# Mutating a minibinder against Enhancing lycopene biosynthesis protein 1

The target was Enhancing lycopene biosynthesis protein 1 from Enterobacteriaceae.

Target sequence: MNWEIKNMLVCPDSGTAYAVAASPGDLDIIVWYKGSYFLRPGNMLTTSDLGLFVNGRQRDIELISCFPYTNSLWLYFQVRTECPGNNNQLLTNCPCEARCLFPYCPYGVPHNTPCLVT

Starting binder: GEEEEFFDGLSDEDLDRVFLAFSLFLFMRGGSVKYRSSAEKREFLKRLAREYPEFSRNTIDILLNQ

Structure prediction before any mutation:
Amino acid sequence: MNWEIKNMLVCPDSGTAYAVAASPGDLDIIVWYKGSYFLRPGNMLTTSDLGLFVNGRQRDIELISCFPYTNSLWLYFQVRTECPGNNNQLLTNCPCEARCLFPYCPYGVPHNTPCLVT
Amino acid sequence: GEEEEFFDGLSDEDLDRVFLAFSLFLFMRGGSVKYRSSAEKREFLKRLAREYPEFSRNTIDILLNQ
């Protein structure tokens, strides 16, 4: 089954991420996951018994949970994920790098704090 | 245990919310989901919670405590 990714959040405190995935049948879901690949708006996620594929290529994504989408649930995740990039506030550096468990910023911003190991 | 009592105590509305989330989780892993009565949903969720305890704990806390 194919899903179009509509939105994303990352959670630097846990090293996990969320995405809104839309199906052709008007079923939207929230995917909570971890791994080395971050789902981004416009990605096509394909689910199968062979694994998770993004734009036709198998990716390192491990599902933690899936939820039916509601605006209130998505807001709940937004307010609990304290990454400025989730609000388009990451420009040239990450002010929260010291608390971030991601070894590389999912939004592609250089980390300013030396010696962080995750 | 506590998780089994939890599923037995859910309202039908909350049961349906939790059942849908567990069904989506299985569907995303390549599984399939069949229609079930309310009693069958409770037994299915108890079994699934034993098979996937981390998923169950994470999902229930979020769905019912948001």

Every structure and binding outcome described here was computed, not measured.

## Step 1: G30A and T59S

Together, G30A and T59S gave a predicted loss. The binder's G30 sat in a loop, grazing target S48 and D49, while its T59, in helix 4, hydrogen-bonded to target S65 and lay against F67. Serine kept the hydroxyl but dropped a methyl group, and alanine restricted the loop's backbone. The variant could not be placed reliably on the target, and either mutation could have been responsible. The starting design remained the running best.

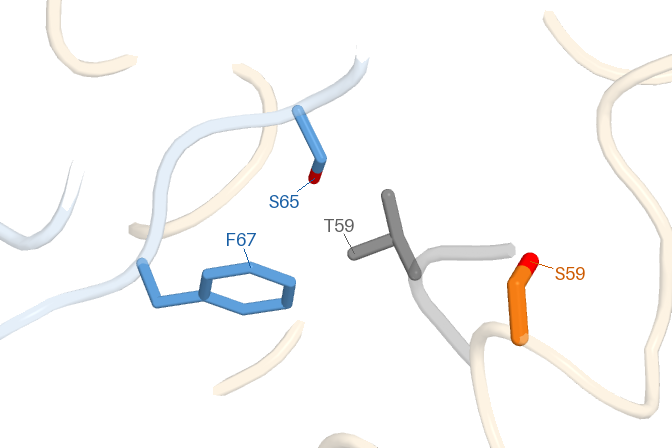
T59S laid onto the earlier pose, with the old side chain gray, the new one orange, and target S65 and F67 blue. Dashes in these pictures mark polar contacts in a single prediction; some don't hold up in repeat predictions, and the text doesn't count them.

## Step 2: R29T

R29T was expected to hurt. The arginine, at the end of binder helix 2, only brushed target S48 and D49, so its contacts hardly explained why the variant lacked a dependable pose. Losing a positive charge near the aspartate may have mattered, as may threonine's weaker preference for helices.

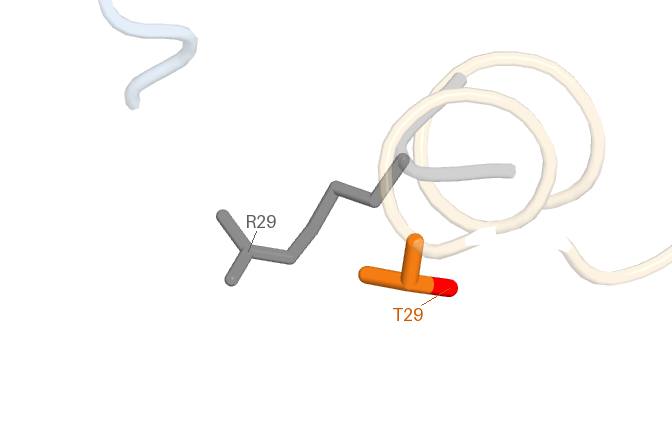
R29T, with no target residue near enough to be drawn.

## Step 3: G30H

G30H produced a predicted loss. The light contact of the binder's glycine with target S48 and D49 gave way to an uncertain binding mode. Glycine can adopt backbone angles that other residues find costly, and the turn out of helix 2 may have needed them. That would also fit the alanine in step 1.

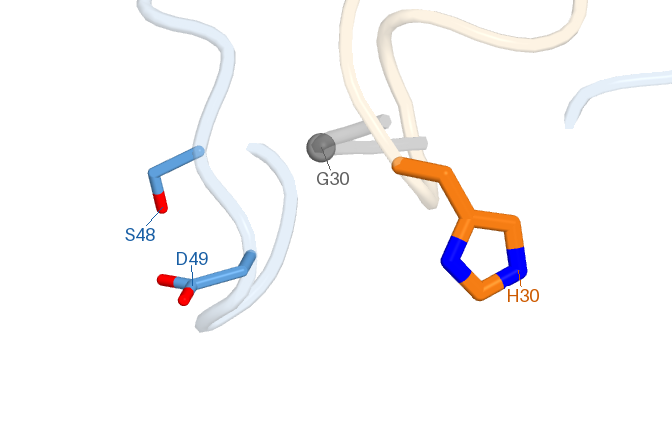
G30H laid onto the earlier pose, beside target S48 and D49.

## Step 4: M28Y, N58M and Q66M

Combining M28Y, N58M and Q66M was expected to hurt. Binder M28 had reached from helix 2 into a largely hydrophobic pocket formed by target W3, I29, T47, L63 and C66. Binder N58, in helix 4, had rested on target W32, and the terminal Q66 on target L73. No trustworthy complex emerged for the variant. A rigid tyrosine ring plausibly suited the pocket less than flexible methionine, but that mutation was not isolated.

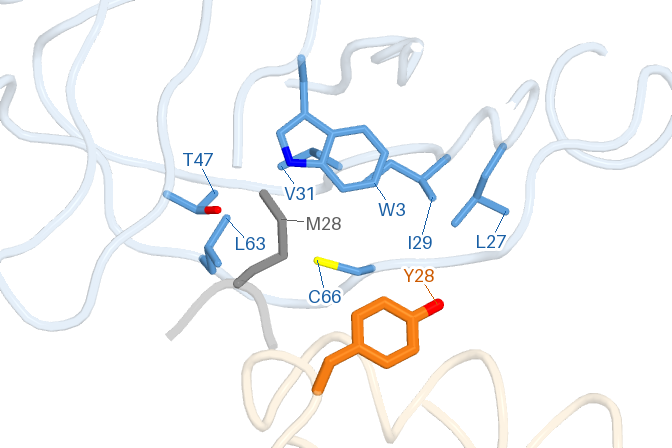
M28Y laid onto the earlier pose, among target W3, I29, T47, L63 and C66.

## Step 5: F55L

The result for F55L was a predicted loss. The phenylalanine in binder helix 4 had lain against target S65, and with leucine the binder's placement became uncertain. Leucine is hydrophobic too, so the reach or shape of the side chain probably counted here.

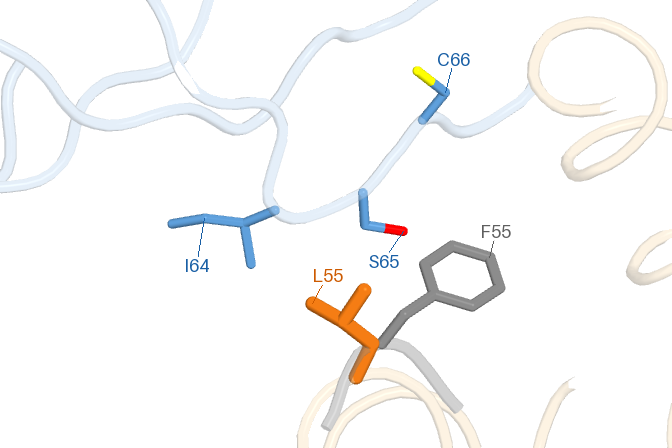
F55L laid onto the earlier pose, near target I64, S65 and C66.

## Step 6: L20F and F25Y

L20F with F25Y was expected to hurt. Both sat in binder helix 2, where L20 met target P68 and F25 met target L63. One mutation added bulk and the other put a hydroxyl on a ring beside a nonpolar side chain. Either might have disturbed the fit, but there was no reliable pose to show how.

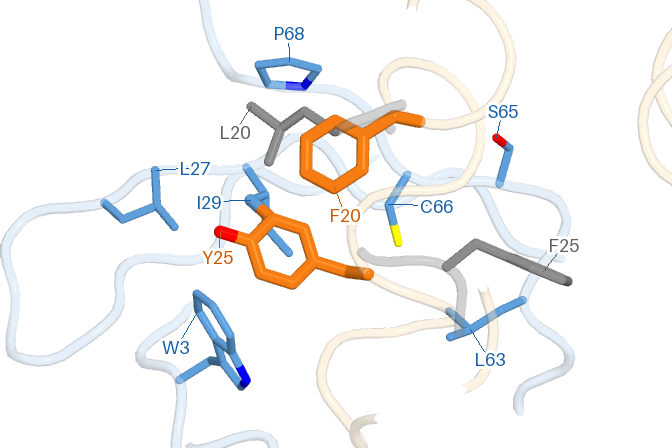
F25Y and L20F, with target residues including L63, S65, C66 and P68.

## Step 7: G30I, F55N and N65F

G30I, F55N and N65F added up to a predicted loss. The binder gave up its loop glycine near target S48 and D49, and traded the ring on target S65 for a small polar amide. Its N65, in the tail, had only skimmed target Y76. Whether a phenylalanine there could reach that tyrosine was unclear, since the variant had no convincing placement, and the effects could not be separated.

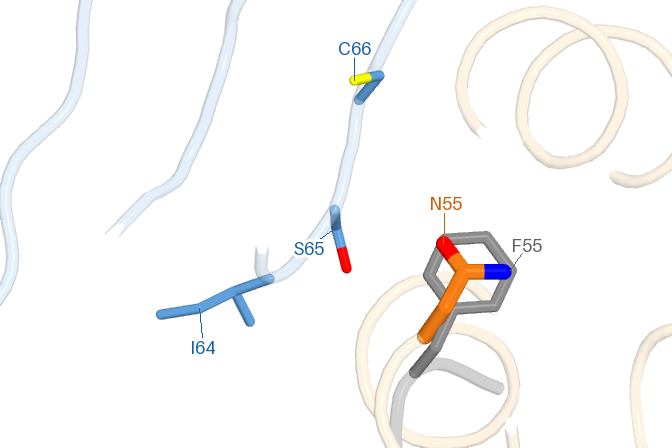
F55N near target I64, S65 and C66.

## Step 8: F25E

F25E was expected to hurt. It replaced the ring in binder helix 2 that leaned on target L63, and the predicted complex became unreliable. A carboxylate is costly to bury against leucine, so the likely cause was the loss of a nonpolar contact. The more polar tyrosine in step 6 was consistent with that reading.

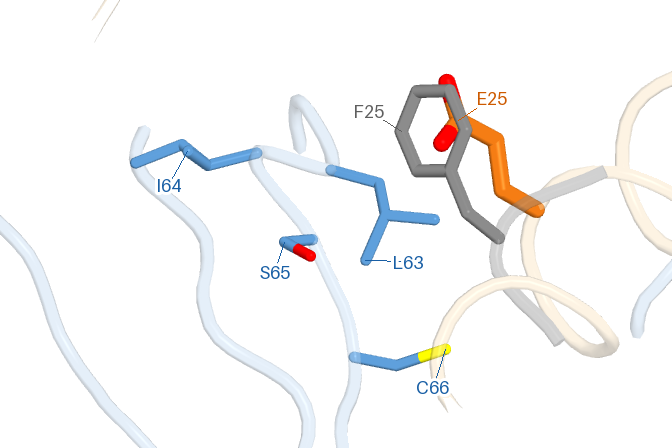
F25E beside target L63, I64, S65 and C66.

## Step 9: F55I

F55I came out as a predicted loss. With isoleucine replacing the binder's ring over target S65, no dependable pose was found. Like leucine and asparagine, it may have been too short for the site. The starting design was still the running best.

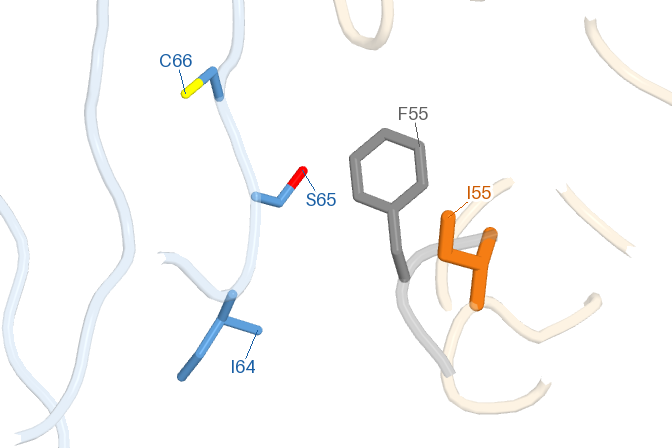
F55I laid onto the earlier pose, near target I64, S65 and C66.

## Step 10: A21S

A21S brought a large predicted gain. The alanine in binder helix 2 had made only glancing contact with target C66 and P68, whereas serine formed a hydrogen bond to the backbone of C66, in a target strand. Backbone groups in a strand are held fairly rigidly, so a small hydroxyl meeting one could have fixed the helix in place without crowding its neighbours.

The gain came even though binder I62 lost its contact with target W32, and binder Q66 with target L73. A21S was carried forward into the running best.

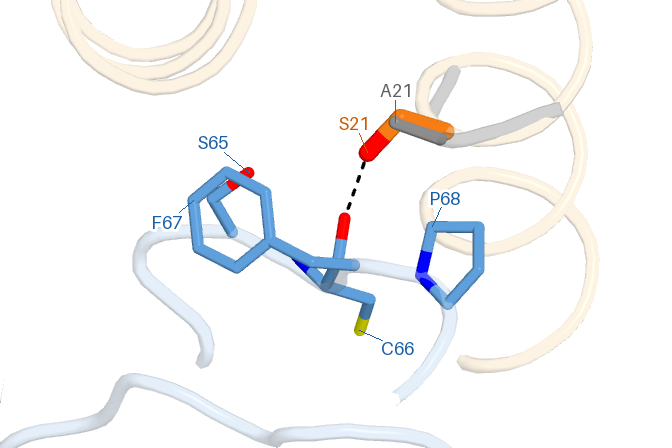
A21S with target S65, C66, F67 and P68.

## Step 11: L24S

L24S was expected to hurt badly. The leucine, a turn along binder helix 2 from S21, had nestled against target I29 and P68. Serine held no consistent contact, and the binder took up a different pose. This suggested that the leucine was a hydrophobic anchor that a short polar side chain could not replace. The mutation was dropped.

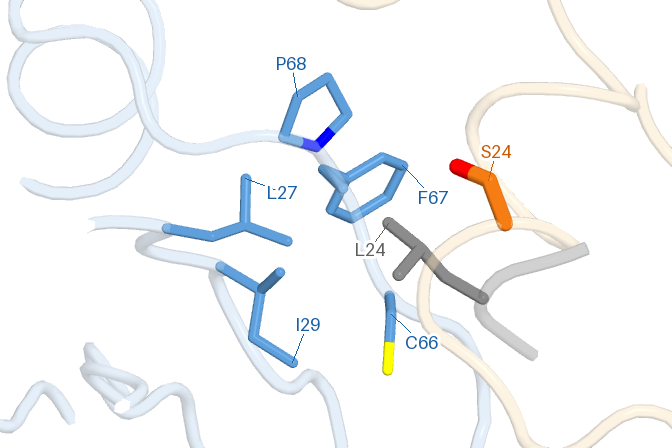
L24S with target L27, I29, C66, F67 and P68.

## Step 12: L24Y and L63W

Pairing L24Y with L63W led to a large predicted loss. Binder L24 had fitted against target I29 and P68, and binder L63, in helix 4, against target F67. With large aromatics at both positions, the binder could not be placed with confidence. Overcrowding was a reasonable explanation, though neither mutation was tested alone.

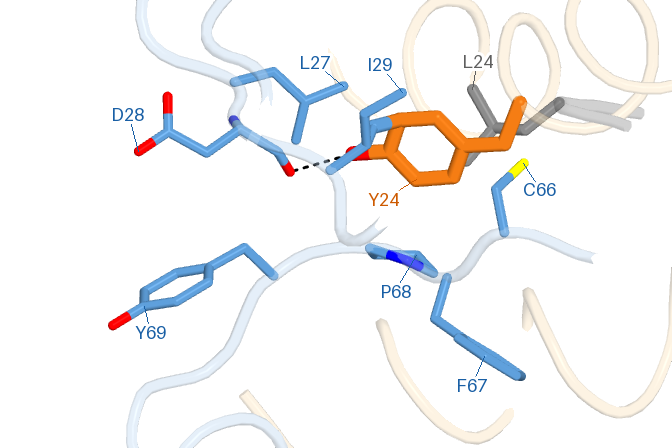
L24Y among target residues including I29, F67, P68 and Y69.

## Step 13: F27I and I62V

F27I and I62V together were expected to help. In binder helix 2, I27 touched target M1 as the phenylalanine had, and in helix 4, V62 kept the isoleucine's contacts with target F67 and F77. Elsewhere, binder N58 picked up a contact with target I64.

Smaller hydrophobic side chains may have let the helices settle more comfortably, but the contacts did not show which mutation mattered. Both joined the running best.

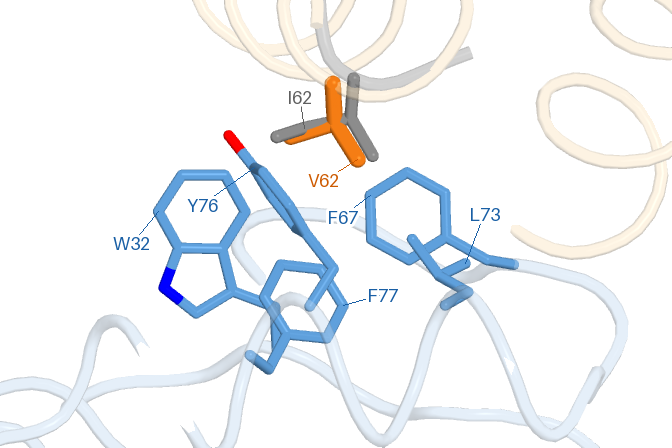
I62V with target W32, F67, L73, Y76 and F77.

## Step 14: L20G, E43R and F55M

L20G, E43R and F55M yielded a predicted gain. Glycine in binder helix 2 kept only a trace of the leucine's contact with target P68. Position 43, in helix 3, had no lasting contact before or after, and M55 took over the phenylalanine's place on target S65. Binder F25 also reached target S65, while binder M28 lost touch with target L63.

Long, flexible methionine may have supplied the reach that leucine, isoleucine and asparagine lacked. However, those were tried on a different background, and no single mutation could be credited here. All three were carried forward.

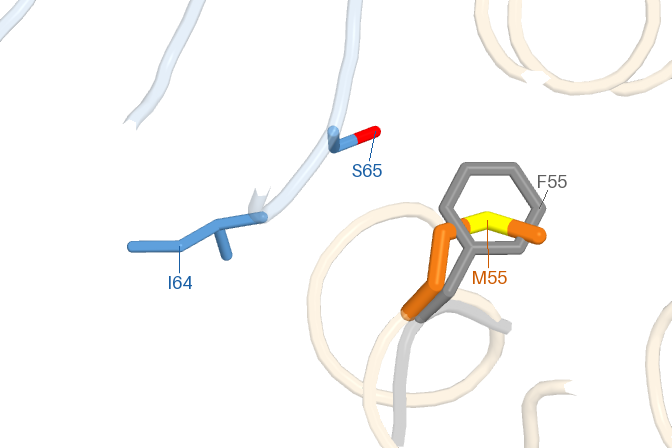
F55M beside target I64 and S65.

## Step 15: D8S, L24S and R29K

The set D8S, L24S and R29K was expected to hurt considerably. In the running best, binder L24 sat against target I29, F67 and P68, but serine merely grazed I29, C66 and P68. Binder position 8, in helix 1, had no stable contact either way. K29 stayed in light contact with target S48 and D49 but lost the arginine's brush with target L63.

A new contact between binder T59 and target F67 did not compensate. Given step 11, L24S was the likeliest cause, and none of the mutations was kept.

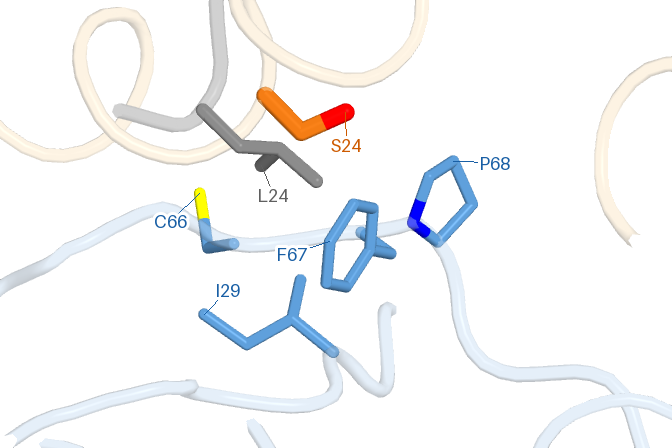
L24S with target I29, C66, F67 and P68.

## Step 16: L63I

L63I was predicted to be about neutral. Leucine and isoleucine at this position in binder helix 4 both rested on target F67, suggesting that the ring accepted either shape of medium-sized aliphatic side chain. The running best kept its leucine.

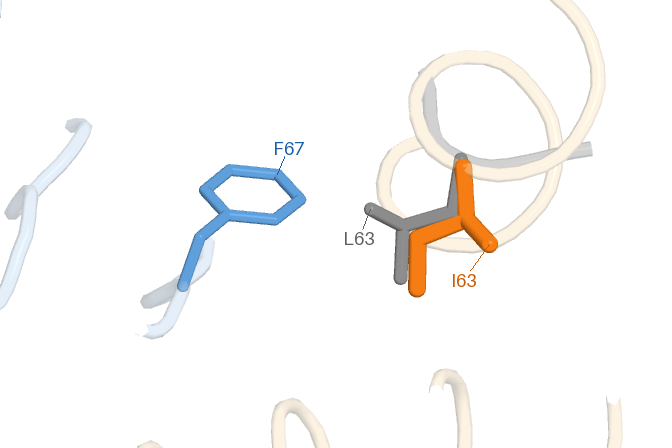
L63I beside target F67.

## Step 17: L24S

On its own, L24S caused a large predicted loss. Without the binder leucine against target I29, F67 and P68, no reliable pose remained. The mutations adopted since step 11 had apparently not made this anchor dispensable, and its removal was enough to account for step 15.

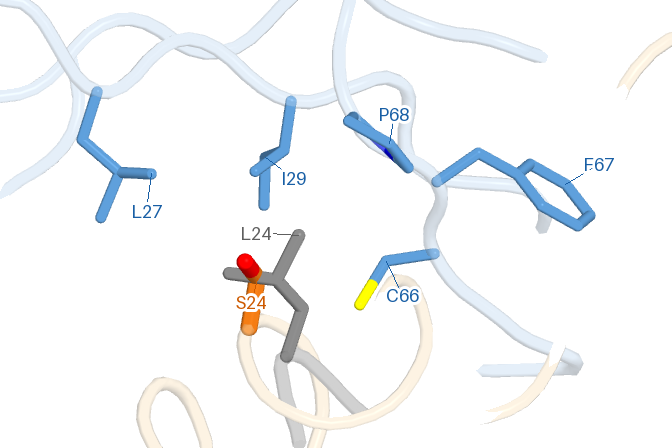
L24S near target L27, I29, C66, F67 and P68.

## Step 18: G1N and L24S

G1N with L24S was expected to hurt severely. The binder's first residue had no persistent target contact in either form, while S24 only skimmed target I29 and C66, in place of the leucine's packing against I29, F67 and P68.

The pose shifted, bringing binder I27, M28 and Y52 against target W3, V31 and W32, respectively. In exchange, binder S21 lost its hydrogen bond to the target C66 backbone, M55 left target S65, and N58 left target W32. The leucine thus seemed to keep other parts of the interface aligned. The running best was unchanged.

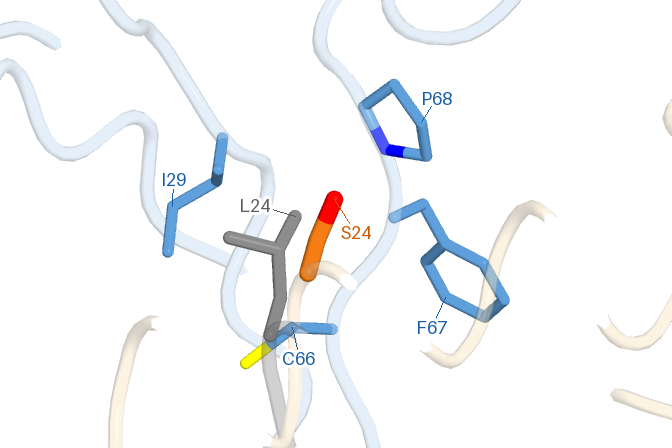
L24S beside target I29, C66, F67 and P68.

## The best design and what this target wants

The overall best came from step 14. It carried L20G, A21S, F27I, E43R, F55M and I62V, and showed a large predicted gain over the start, with a confidently modelled interface.

Final binder: GEEEEFFDGLSDEDLDRVFGSFSLFLIMRGGSVKYRSSAEKRRFLKRLAREYPEMSRNTIDVLLNQ

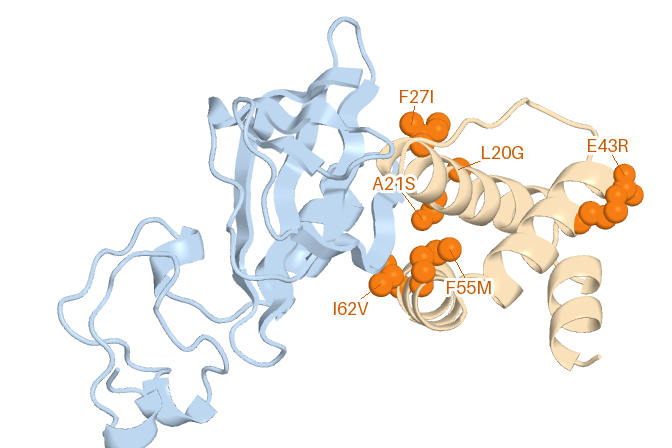
The whole final complex, with the target pale blue, the binder pale orange, and side chains that differ from the start as orange spheres.

The predictions favored a binder whose helices 2 and 4 covered the target strand from L63 to P68, combining hydrophobic packing with well-placed hydroxyls. On helix 2, the clearest preferences were serine at 21, which in the final model hydrogen-bonded to target S65 and the C66 backbone, and leucine at 24, against target I29, F67 and P68. Binder F25 supplied a nonpolar ring over target L63, I64 and S65, and binder M28 a flexible side chain among target W3, I29, T47 and C66.

On helix 4, the favored design placed a long hydrophobic M55 and a hydrogen-bonding T59 at target S65, with N58 against target W32 and I64. Modest aliphatic side chains suited the target's aromatic patch: binder V62 met W32, F67 and F77, and either leucine or isoleucine at binder position 63 met F67.

The predictions argued most strongly against serine at binder position 24. They also disfavored glutamate at 25, threonine at 29, replacing the loop glycine at 30, and shorter branched side chains at 55. Bulky aromatics at 24, 28 and 63 appeared only in combinations with predicted losses, so the case against each was less certain.